Scientist: The surface this binder covers combines several strands, their neighbouring loops and part of a helix. It belongs to a bleomycin resistance protein from Chloroflexota, and the design is a 71-residue minibinder.

The target sequence is: MLIEQGRQAALTSIAPRFTVGDLEQALTFYEQLGFVATYQDEGFAIIERDGIDLHLNPSEELPKRHSVCWIGVTNIEALYQEYLPTNAISSPLVAQSWGLKEFSIRDPFRNLILFAESISEEEASAEEGA

The starting binder is: SEEEERRARRRRKRYRRAAERLLEGAESGGEDPDVALVMLAQIILAAERSGDPKAGPLIRFVREVIRRVPQ

This is the structural model for those sequences.
């Protein structure tokens, strides 16, 4: 197993970094979305859900541009229903004509995550062609 | 086949309309420009992955739309 990995390089992980104005507030927000802190101190946190890591970096001054990332998911309808009561949803769940069903959330510091799942061309066409 | 060509033609029209709508939303403030840019890129990728040999003009159109998104 290690020999096979040693023969070919591969990327194995990614962790977007979100600047937040208050670390405890951010942790509370993301916990409602099913993330759990795997590392935390006063200057930094790493949160994780389903193998997706985010880094939270507190700052008294937020950057002019918020962070945006895209996360592929399975069973996006269930995730959307899970998130509805959290008031985090920024854009509702829509089956887009280009083959993705997607919605977005926004944290209290304007950072944005788009969640998406592929749908068939038949499903994308049916959304448009009724 | 003729059926496949009709399907591809409808797909190209759908993608063009979607790109136009995303630009209008970003220009009017109804859509976050960063979200619009991600979705416009998704449209290009979908067109390329469709294998449609006639998608070139659509892809060029969407690239022009991207350049017009407020940044």
């Amino acid at each position: 197993m290690l020999i096979e990995q040693g023969r070919q390089a591969a990327l194995t992980s990614i962790a977007p970094r979100f600047t937040v104005g208050d670390l405890e507030q951010a942790l509370t927000f993301y916990e409602q979305l099913g993330f759990v802190a795997t590392y935390q101190d006063e200057g930094f946190a790493i949160i994780e859900r389903d193998g997706i890591d985010l880094h939270l970096n507190p700052s008294e001054e937020l950057p002019k541009r918020h962070s945006v990332c895209w996360i592929g998911v399975t069973n996006i309808e269930a995730l959307y229903q899970e998130y509805l009561p959290t008031n985090a949803i920024s854009s509702p769940l829509v089956a887009q004509s280009w083959g993705l069903k997607e919605f977005s959330i926004r944290d209290p510091f304007r950072n944005l995550i788009l969640f998406a799942e592929s749908i068939s061309e038949e499903e994308a066409s049916a959304e448009e062609g009724a | 086949s003729e059926e496949e060509e009709r399907r591809a033609r409808r797909r190209r029209k759908r993608y063009r309309r979607a790109a136009e709508r995303l630009l209008e939303g970003a220009e009017s403030g109804g859509e976050d420009p960063d979200v619009a840019l991600v979705m416009l890129a998704q449209i290009i990728l979908a067109a390329e992955r469709s294998g449609d040999p006639k998608a070139g003009p659509l892809i060029r159109f969407v690239r022009e739309v991207i350049r017009r998104v407020p940044q």

How do they fit together?

Colleague: The binder's first two helices gather around target Trp98, beside a nonpolar stretch formed by target Leu100, Leu112 and Leu114. The site also holds charged target residues, including Arg65, Glu102, Arg106 and Glu121. All structures and outcomes here come from computational prediction, with no assay behind them.

Scientist: Call the best design so far the reference. In the first round, is Y15K/L22V an upgrade over the starting binder?

Colleague: No, it's a predicted downgrade. Binder Tyr15 and Leu22 both rest against target Trp98, and the variant cannot be placed reliably. Trading a ring for a charged chain and shortening the leucine probably strips cover from that tryptophan, though the two effects can't be separated.

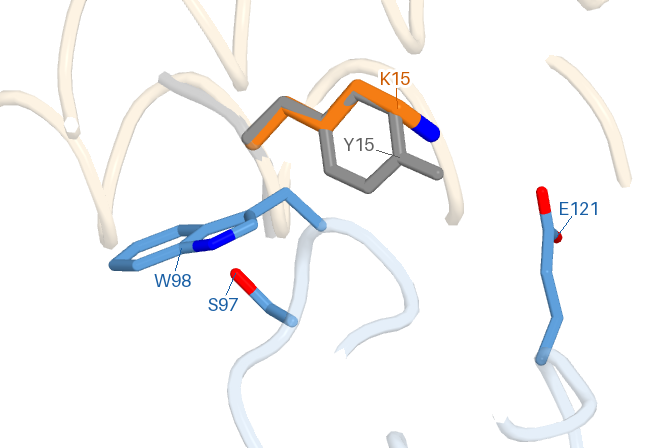
Binder edit Y15K, with the old side chain in gray, the new one in orange, and target Ser97, Trp98 and Glu121 in blue. Only one of the repeated predictions is pictured each time, with dashes for its possible hydrogen bonds; some don't hold up in repeat predictions, and the text doesn't count them.

Scientist: Does the R7N variant gain or lose affinity?

Colleague: Neither; predicted affinity is conserved, and the reference stays. Binder Arg7, in the first helix, only grazes target Glu121, and asparagine makes no lasting contact. There seems to be little to lose here.

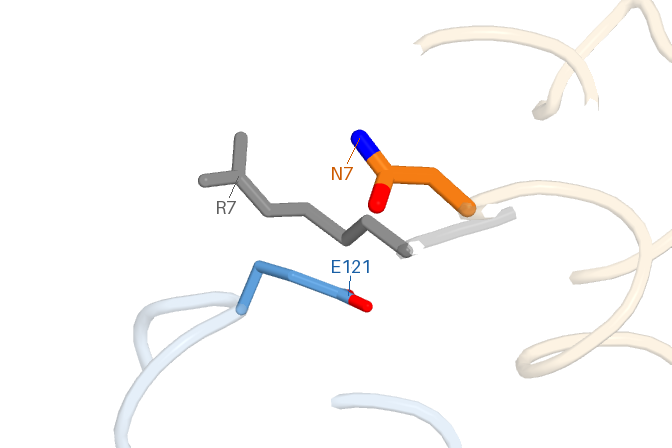
Binder edit R7N beside target Glu121.

Scientist: Is M39Q/A46F an improvement over the reference?

Colleague: Yes, a predicted improvement, and both edits carry forward. In the second helix, binder Gln39 keeps methionine's contact with target Trp98 and adds a hydrogen bond to target Glu102. Binder Ala46 hardly reaches Trp98, whereas Phe46 lies against target Trp98, Gly99 and Leu100. The polar partner for the carboxylate, the broader nonpolar cover, or both could account for the gain.

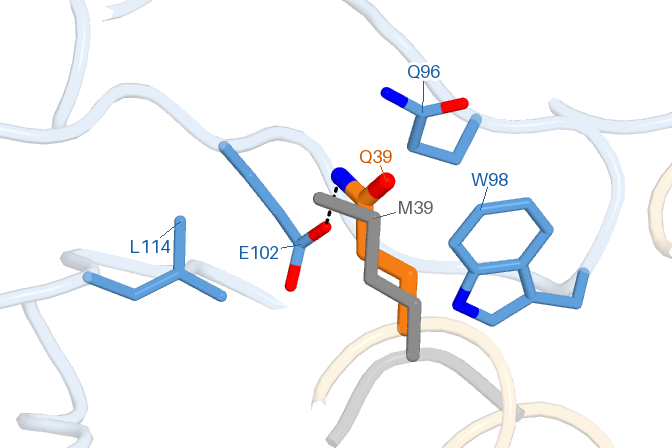
Binder edit M39Q among target Gln96, Trp98, Glu102 and Leu114.

Scientist: Weaker or stronger: the binder with L22F/D34G?

Colleague: Much weaker, by prediction, with no dependable bound arrangement. In the reference, binder Leu22 meets target Trp98, while binder Asp34, in the second helix, hydrogen bonds to target His66, touches Val68 and forms a salt bridge with Arg106. Glycine removes that side chain and may loosen the helix, and phenylalanine could crowd the tryptophan.

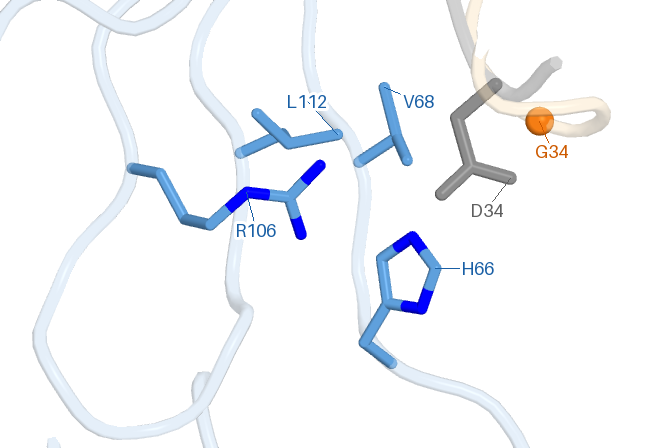
Binder edit D34G with target His66, Val68, Arg106 and Leu112.

Scientist: Assess whether R14H damages binding.

Colleague: It does; modelled binding suffers badly. From the first helix, binder Arg14 hydrogen bonds to the backbone of target Ser97, pairs with Glu121, and lies along Ser125 and Glu128. Histidine keeps only faint contacts, probably because it is shorter and mostly uncharged. The effect spreads, too: binder Gln42 loses its hydrogen bonds to target Trp98 and Glu102.

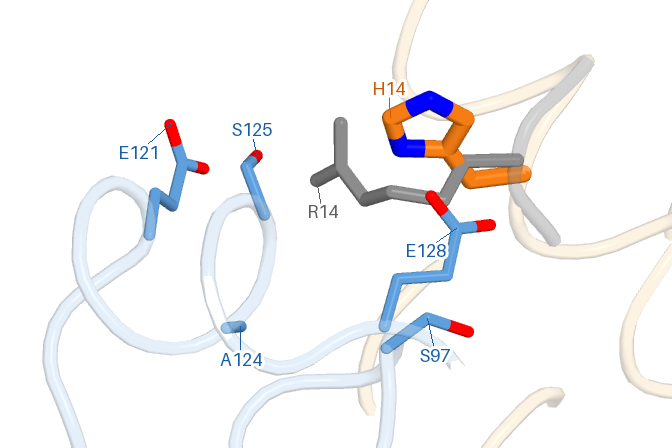
Binder edit R14H with target Ser97, Glu121, Ser125 and Glu128.

Scientist: Does Y15T/R17K/Q42I/I43L weaken the interaction?

Colleague: Yes, it greatly weakens the predicted interaction, leaving the binder's placement uncertain. In the reference, binder Tyr15, Gln42 and Ile43 all touch target Trp98, and binder Arg17 forms a salt bridge with target Glu128. Threonine offers less surface than tyrosine, and isoleucine cannot make glutamine's hydrogen bonds, but no single edit can be blamed.

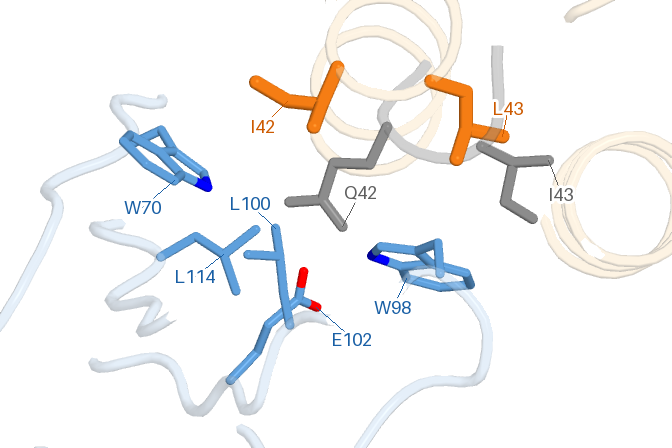
Binder edits Q42I/I43L near target Trp70, Trp98, Leu100 and Glu102.

Scientist: Is R17H/D34P an upgrade over the reference?

Colleague: No, it's a steep computed downgrade. Binder His17 only brushes target Glu128, and binder Pro34 keeps just a trace of contact with target Val68, so both salt bridges go. Other contacts shift: binder Asp32 gives up target Arg106 for a hydrogen bond to target His66. Lost charge pairing plausibly lets the binder slip.

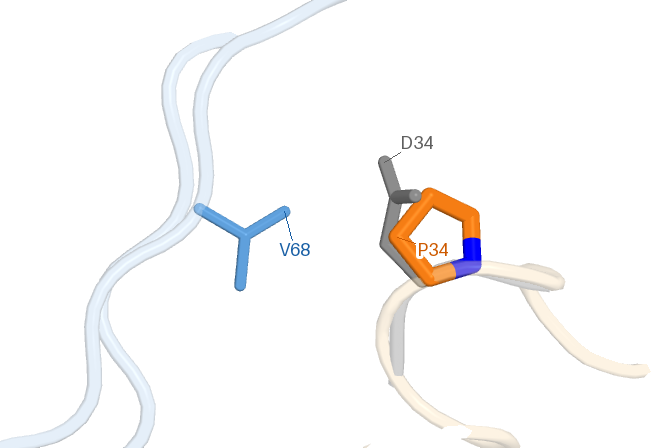
Binder edit D34P by target Val68, with the old binder laid onto the new pose.

Scientist: Explain whether R14Y/R17N/D34W/Q39R gains or loses affinity.

Colleague: It loses a great deal of predicted affinity. Binder Arg14, Arg17 and Asp34 each supply a salt bridge in the reference, and all become neutral, while binder Gln39 becomes longer and positive. The lost charges are a likely cause, but the modelled complex is too uncertain to show what the new side chains do.

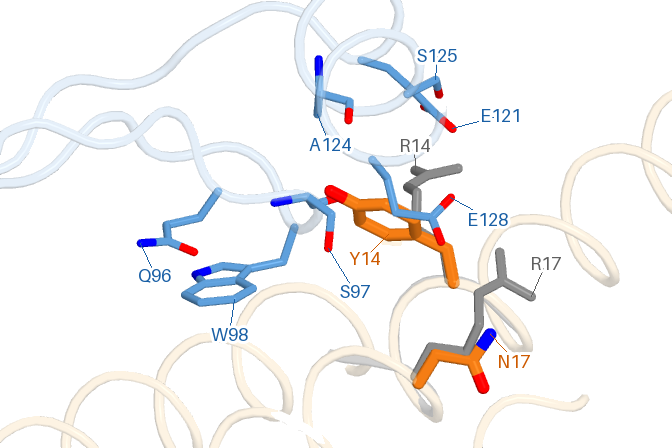
Binder edits R14Y/R17N near target Ser97, Glu121 and Glu128, with the variant laid onto the earlier design's pose.

Scientist: Is R11K/R14S/V35M/F46H an improvement?

Colleague: No, it's predicted to be a long step backward, with no trustworthy docking. In the reference, binder Arg11 and Arg14 pair with target Glu121, binder Val35 meets target Leu112, and binder Phe46 covers target Trp98 through Leu100. Losing Arg14 might suffice, given R14H, though the more polar ring at binder position 46 or the other edits may contribute.

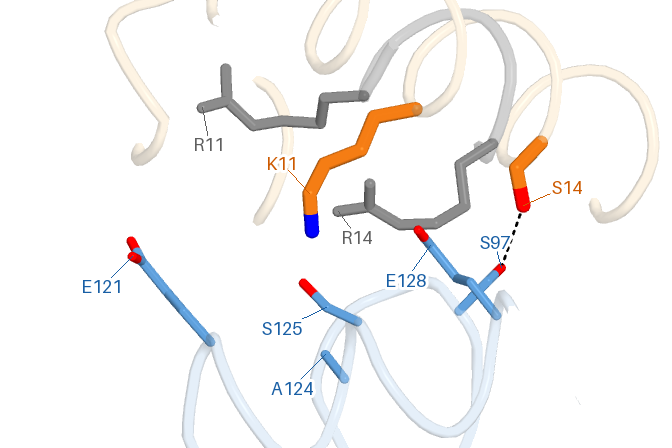
Binder edits R11K/R14S with target Ser97, Glu121, Ser125 and Glu128.

Scientist: Weaker or stronger: the binder with Q42E?

Colleague: Much stronger in the prediction, and it becomes the reference. Binder Gln42, in the second helix, hydrogen bonds to target Trp98 and Glu102. Glutamate instead bonds to target Trp70 and Trp98, still nestling against Trp98 and Leu100. A carboxylate can accept hydrogen bonds from both tryptophan NH groups, which apparently outweighs having the negative charge of target Glu102 close by.

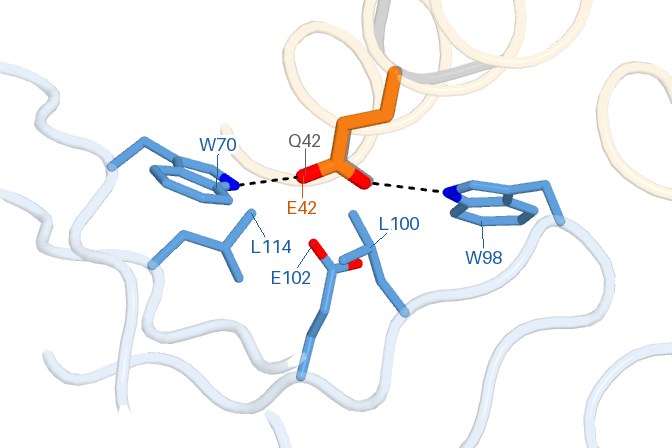
Binder edit Q42E among target Trp70, Trp98, Leu100 and Glu102.

Scientist: Assess whether L37R/I59L damages binding.

Colleague: It does; computed binding suffers severely. Binder Leu37, in the second helix, has no regular target partner, but arginine there brings a positive charge near target Arg65, suggesting repulsion. Binder position 59, in the third helix, stays off the interface either way, though an effect on the fold can't be excluded.

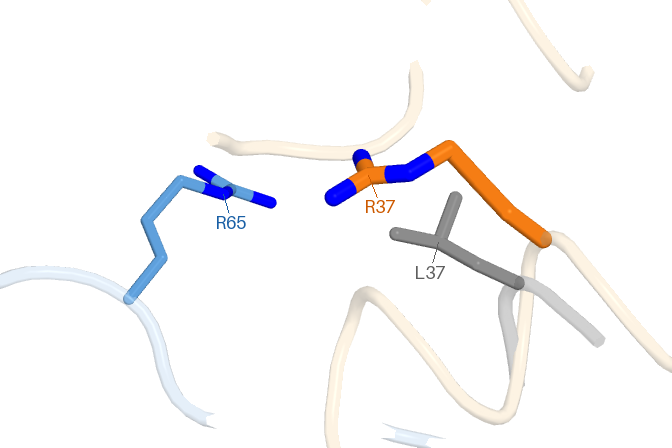
Binder edit L37R next to target Arg65.

Scientist: Does E31M/Q39K weaken the interaction?

Colleague: Yes, the modelled interaction weakens sharply. Binder loop position 31 has no stable target contact before or after. Binder Lys39 still touches target Trp98 and replaces glutamine's hydrogen bond to target Glu102 with a salt bridge, which looks favorable. However, binder Arg21 loses a hydrogen bond to target Gln96. The contacts don't fully explain so large a drop.

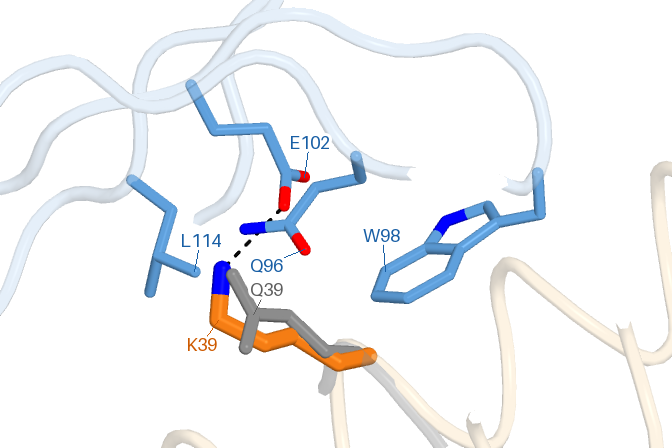
Binder edit Q39K with target Gln96, Trp98, Glu102 and Leu114.

Scientist: Is R14L/R17A/D34P/F46V an upgrade?

Colleague: No, a major downgrade is predicted. Binder positions 14, 17 and 34 lose their salt bridges to target Glu121, Glu128 and Arg106, respectively. Binder Val46 reaches target Trp98 but, unlike phenylalanine, misses Gly99 and Leu100. Charge pairing and nonpolar cover shrink together, so either may be responsible.

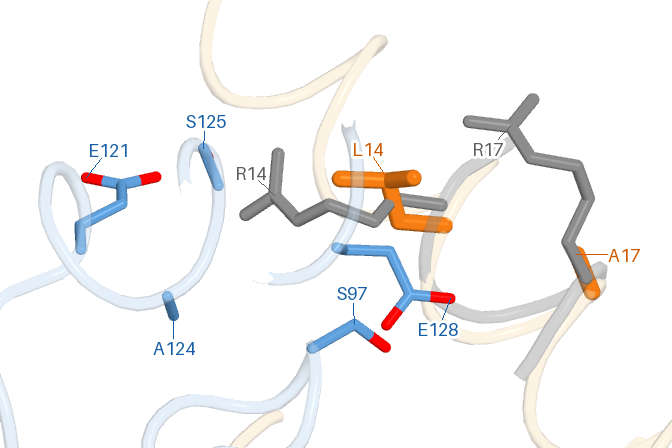
Binder edits R14L/R17A near target Ser97, Glu121, Ser125 and Glu128.

Scientist: Does Y15F/Q39K gain or lose affinity against the reference?

Colleague: It loses predicted affinity. Binder Phe15 sits against target Trp98 as tyrosine does. Binder Lys39 also touches Trp98, but this time makes no bond to target Glu102, and the link from binder Arg21 to target Gln96 again disappears. Lysine is the likelier culprit, being shared by two losing variants, although neither isolates it.

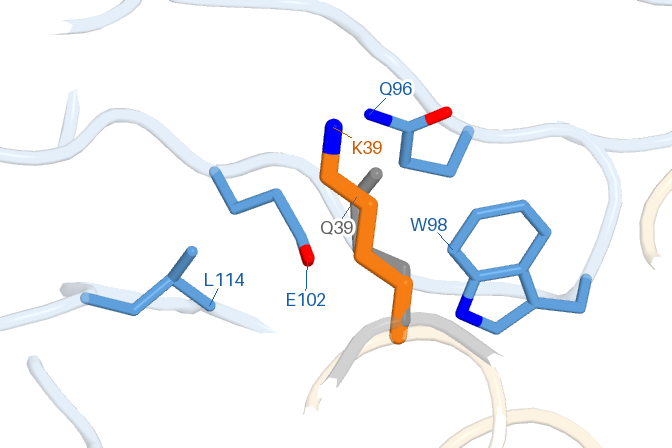
Binder edit Q39K amid target Gln96, Trp98, Glu102 and Leu114.

Scientist: Is A8G/Q39L/F46A/V65A an improvement?

Colleague: No, it's a big step backward in computed binding. Binder Leu39 touches target Trp98 and Glu102 without glutamine's hydrogen bond, and binder Ala46 scarcely reaches the surface phenylalanine covers. That undoes the contacts gained with M39Q/A46F. Binder positions 8 and 65 make no sustained target contact, though smaller residues there might destabilize their helices.

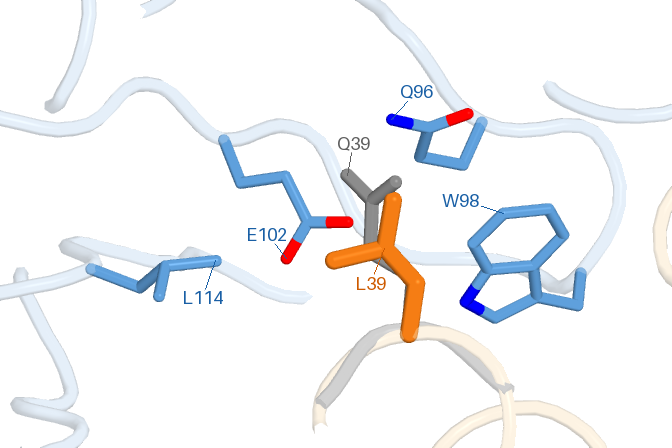
Binder edit Q39L with target Gln96, Trp98, Glu102 and Leu114.

Scientist: Weaker or stronger: the binder with E42V?

Colleague: Far weaker, as modelled. Valine forfeits binder Glu42's hydrogen bonds to target Trp70 and Trp98, and only skims Trp98 and Leu100. Despite its nonpolar neighbours, this position seems to need both reach and a hydrogen-bonding tip, which fits glutamate faring best, then glutamine or valine.

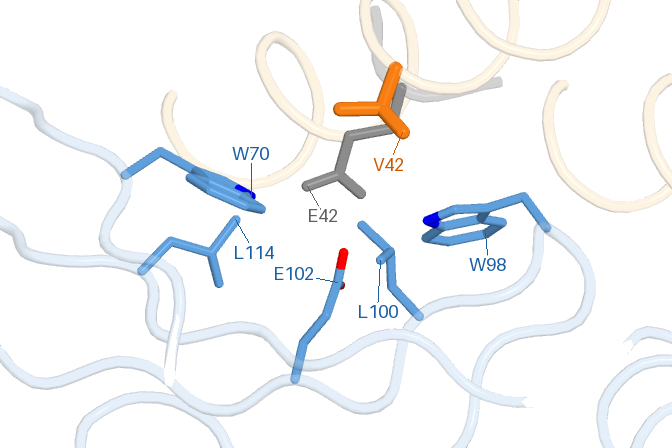
Binder edit E42V among target Trp70, Trp98, Leu100 and Glu102.

Scientist: Assess whether L22I damages binding.

Colleague: It doesn't; predicted binding is stable, and the reference is unchanged. At binder position 22, leucine and isoleucine both lean on target Trp98. Their equal size and similar nonpolar character probably make them interchangeable here.

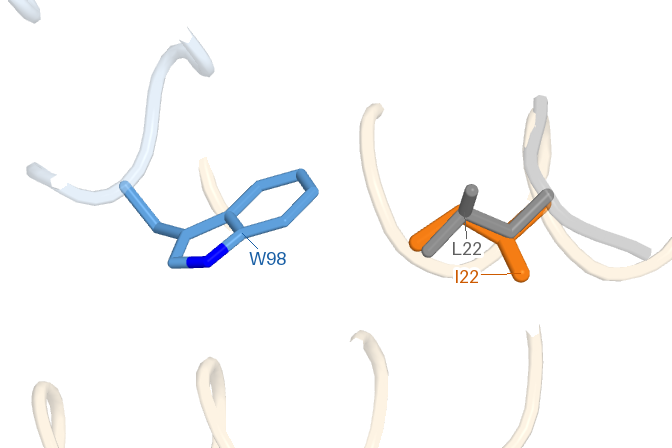
Binder edit L22I beside target Trp98.

Scientist: Does Y15F/L22I/R49A/R67P weaken the interaction?

Colleague: No, the predicted interaction tightens, and all four edits enter the reference. Binder Phe15 and Ile22 keep their predecessors' contact with target Trp98. Binder positions 49 and 67, in the second and third helices, have no persistent target contact before or after. The contacts don't explain the gain, and L22I alone is neutral, so the credit stays with the set.

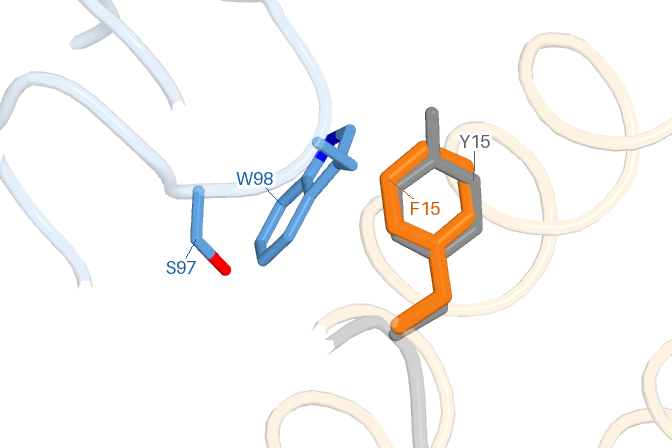
Binder edit Y15F with target Ser97 and Trp98.

Scientist: Is R14Q/F15L/I22M/E42F an upgrade over the reference?

Colleague: No, it's a heavy predicted downgrade, and no convincing complex emerges. Glutamine lacks the charge that binder Arg14 offers target Glu121, and phenylalanine cannot reproduce binder Glu42's hydrogen bonds to the target tryptophans. Both positions are sensitive to single edits, making them likelier causes than the nonpolar swaps beside target Trp98.

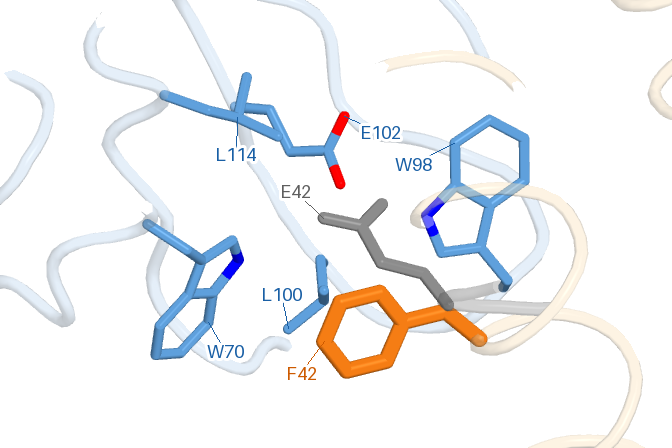
Binder edit E42F near target Trp70, Trp98, Leu100 and Glu102.

Scientist: Which design comes out best overall?

Colleague: The one carrying Y15F/L22I/M39Q/Q42E/A46F/R49A/R67P. It is predicted to bind far better than the start, and its interface is modelled with confidence.

Its sequence is: SEEEERRARRRRKRFRRAAERILEGAESGGEDPDVALVQLAEIILFAEASGDPKAGPLIRFVREVIPRVPQ

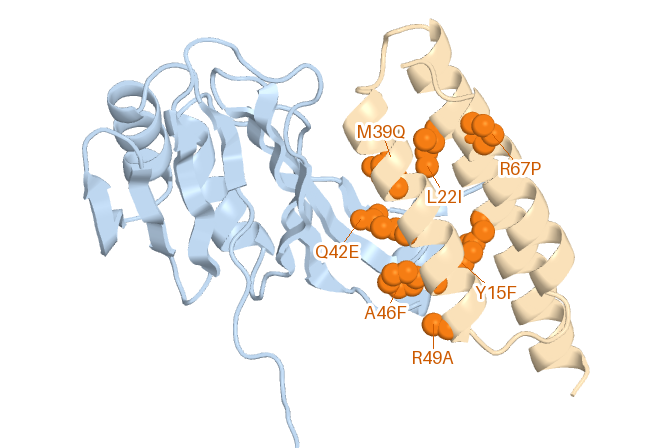
The whole final complex, with the target pale blue, the binder pale orange, and side chains that differ from the start as orange spheres.

Scientist: So what does this target want from a binder?

Colleague: The predictions favor a nonpolar cradle for target Trp98, built from binder Phe15, Ala18, Ile22, Ile43 and Phe46, with leucine also serving at 22. Alongside it, they favor glutamate at binder position 42, accepting hydrogen bonds from target Trp70 and Trp98. A neutral amide at binder position 39 and a large ring at 46 are supported as a pair.

Around that core, they favor long, positive binder Arg14, reaching target Ser97 and Glu121. The best design also pairs binder Arg11 and Arg17 with target Glu121 and Glu128, and binder Asp32 and Asp34 with target Arg106, while binder Val35 and Val38 cover target Leu112 and Leu114. No single edit isolates those supporting contacts.

The clearest things to avoid in the binder are histidine at 14 and valine at 42. Combined edits also argue against lysine at 39, a positive charge at 37 near target Arg65, removing Asp34, and giving up the rings at 15 and 46. Charge alone is a poor guide near target Glu102, where the predictions favor a like-charged glutamate that makes well-placed hydrogen bonds.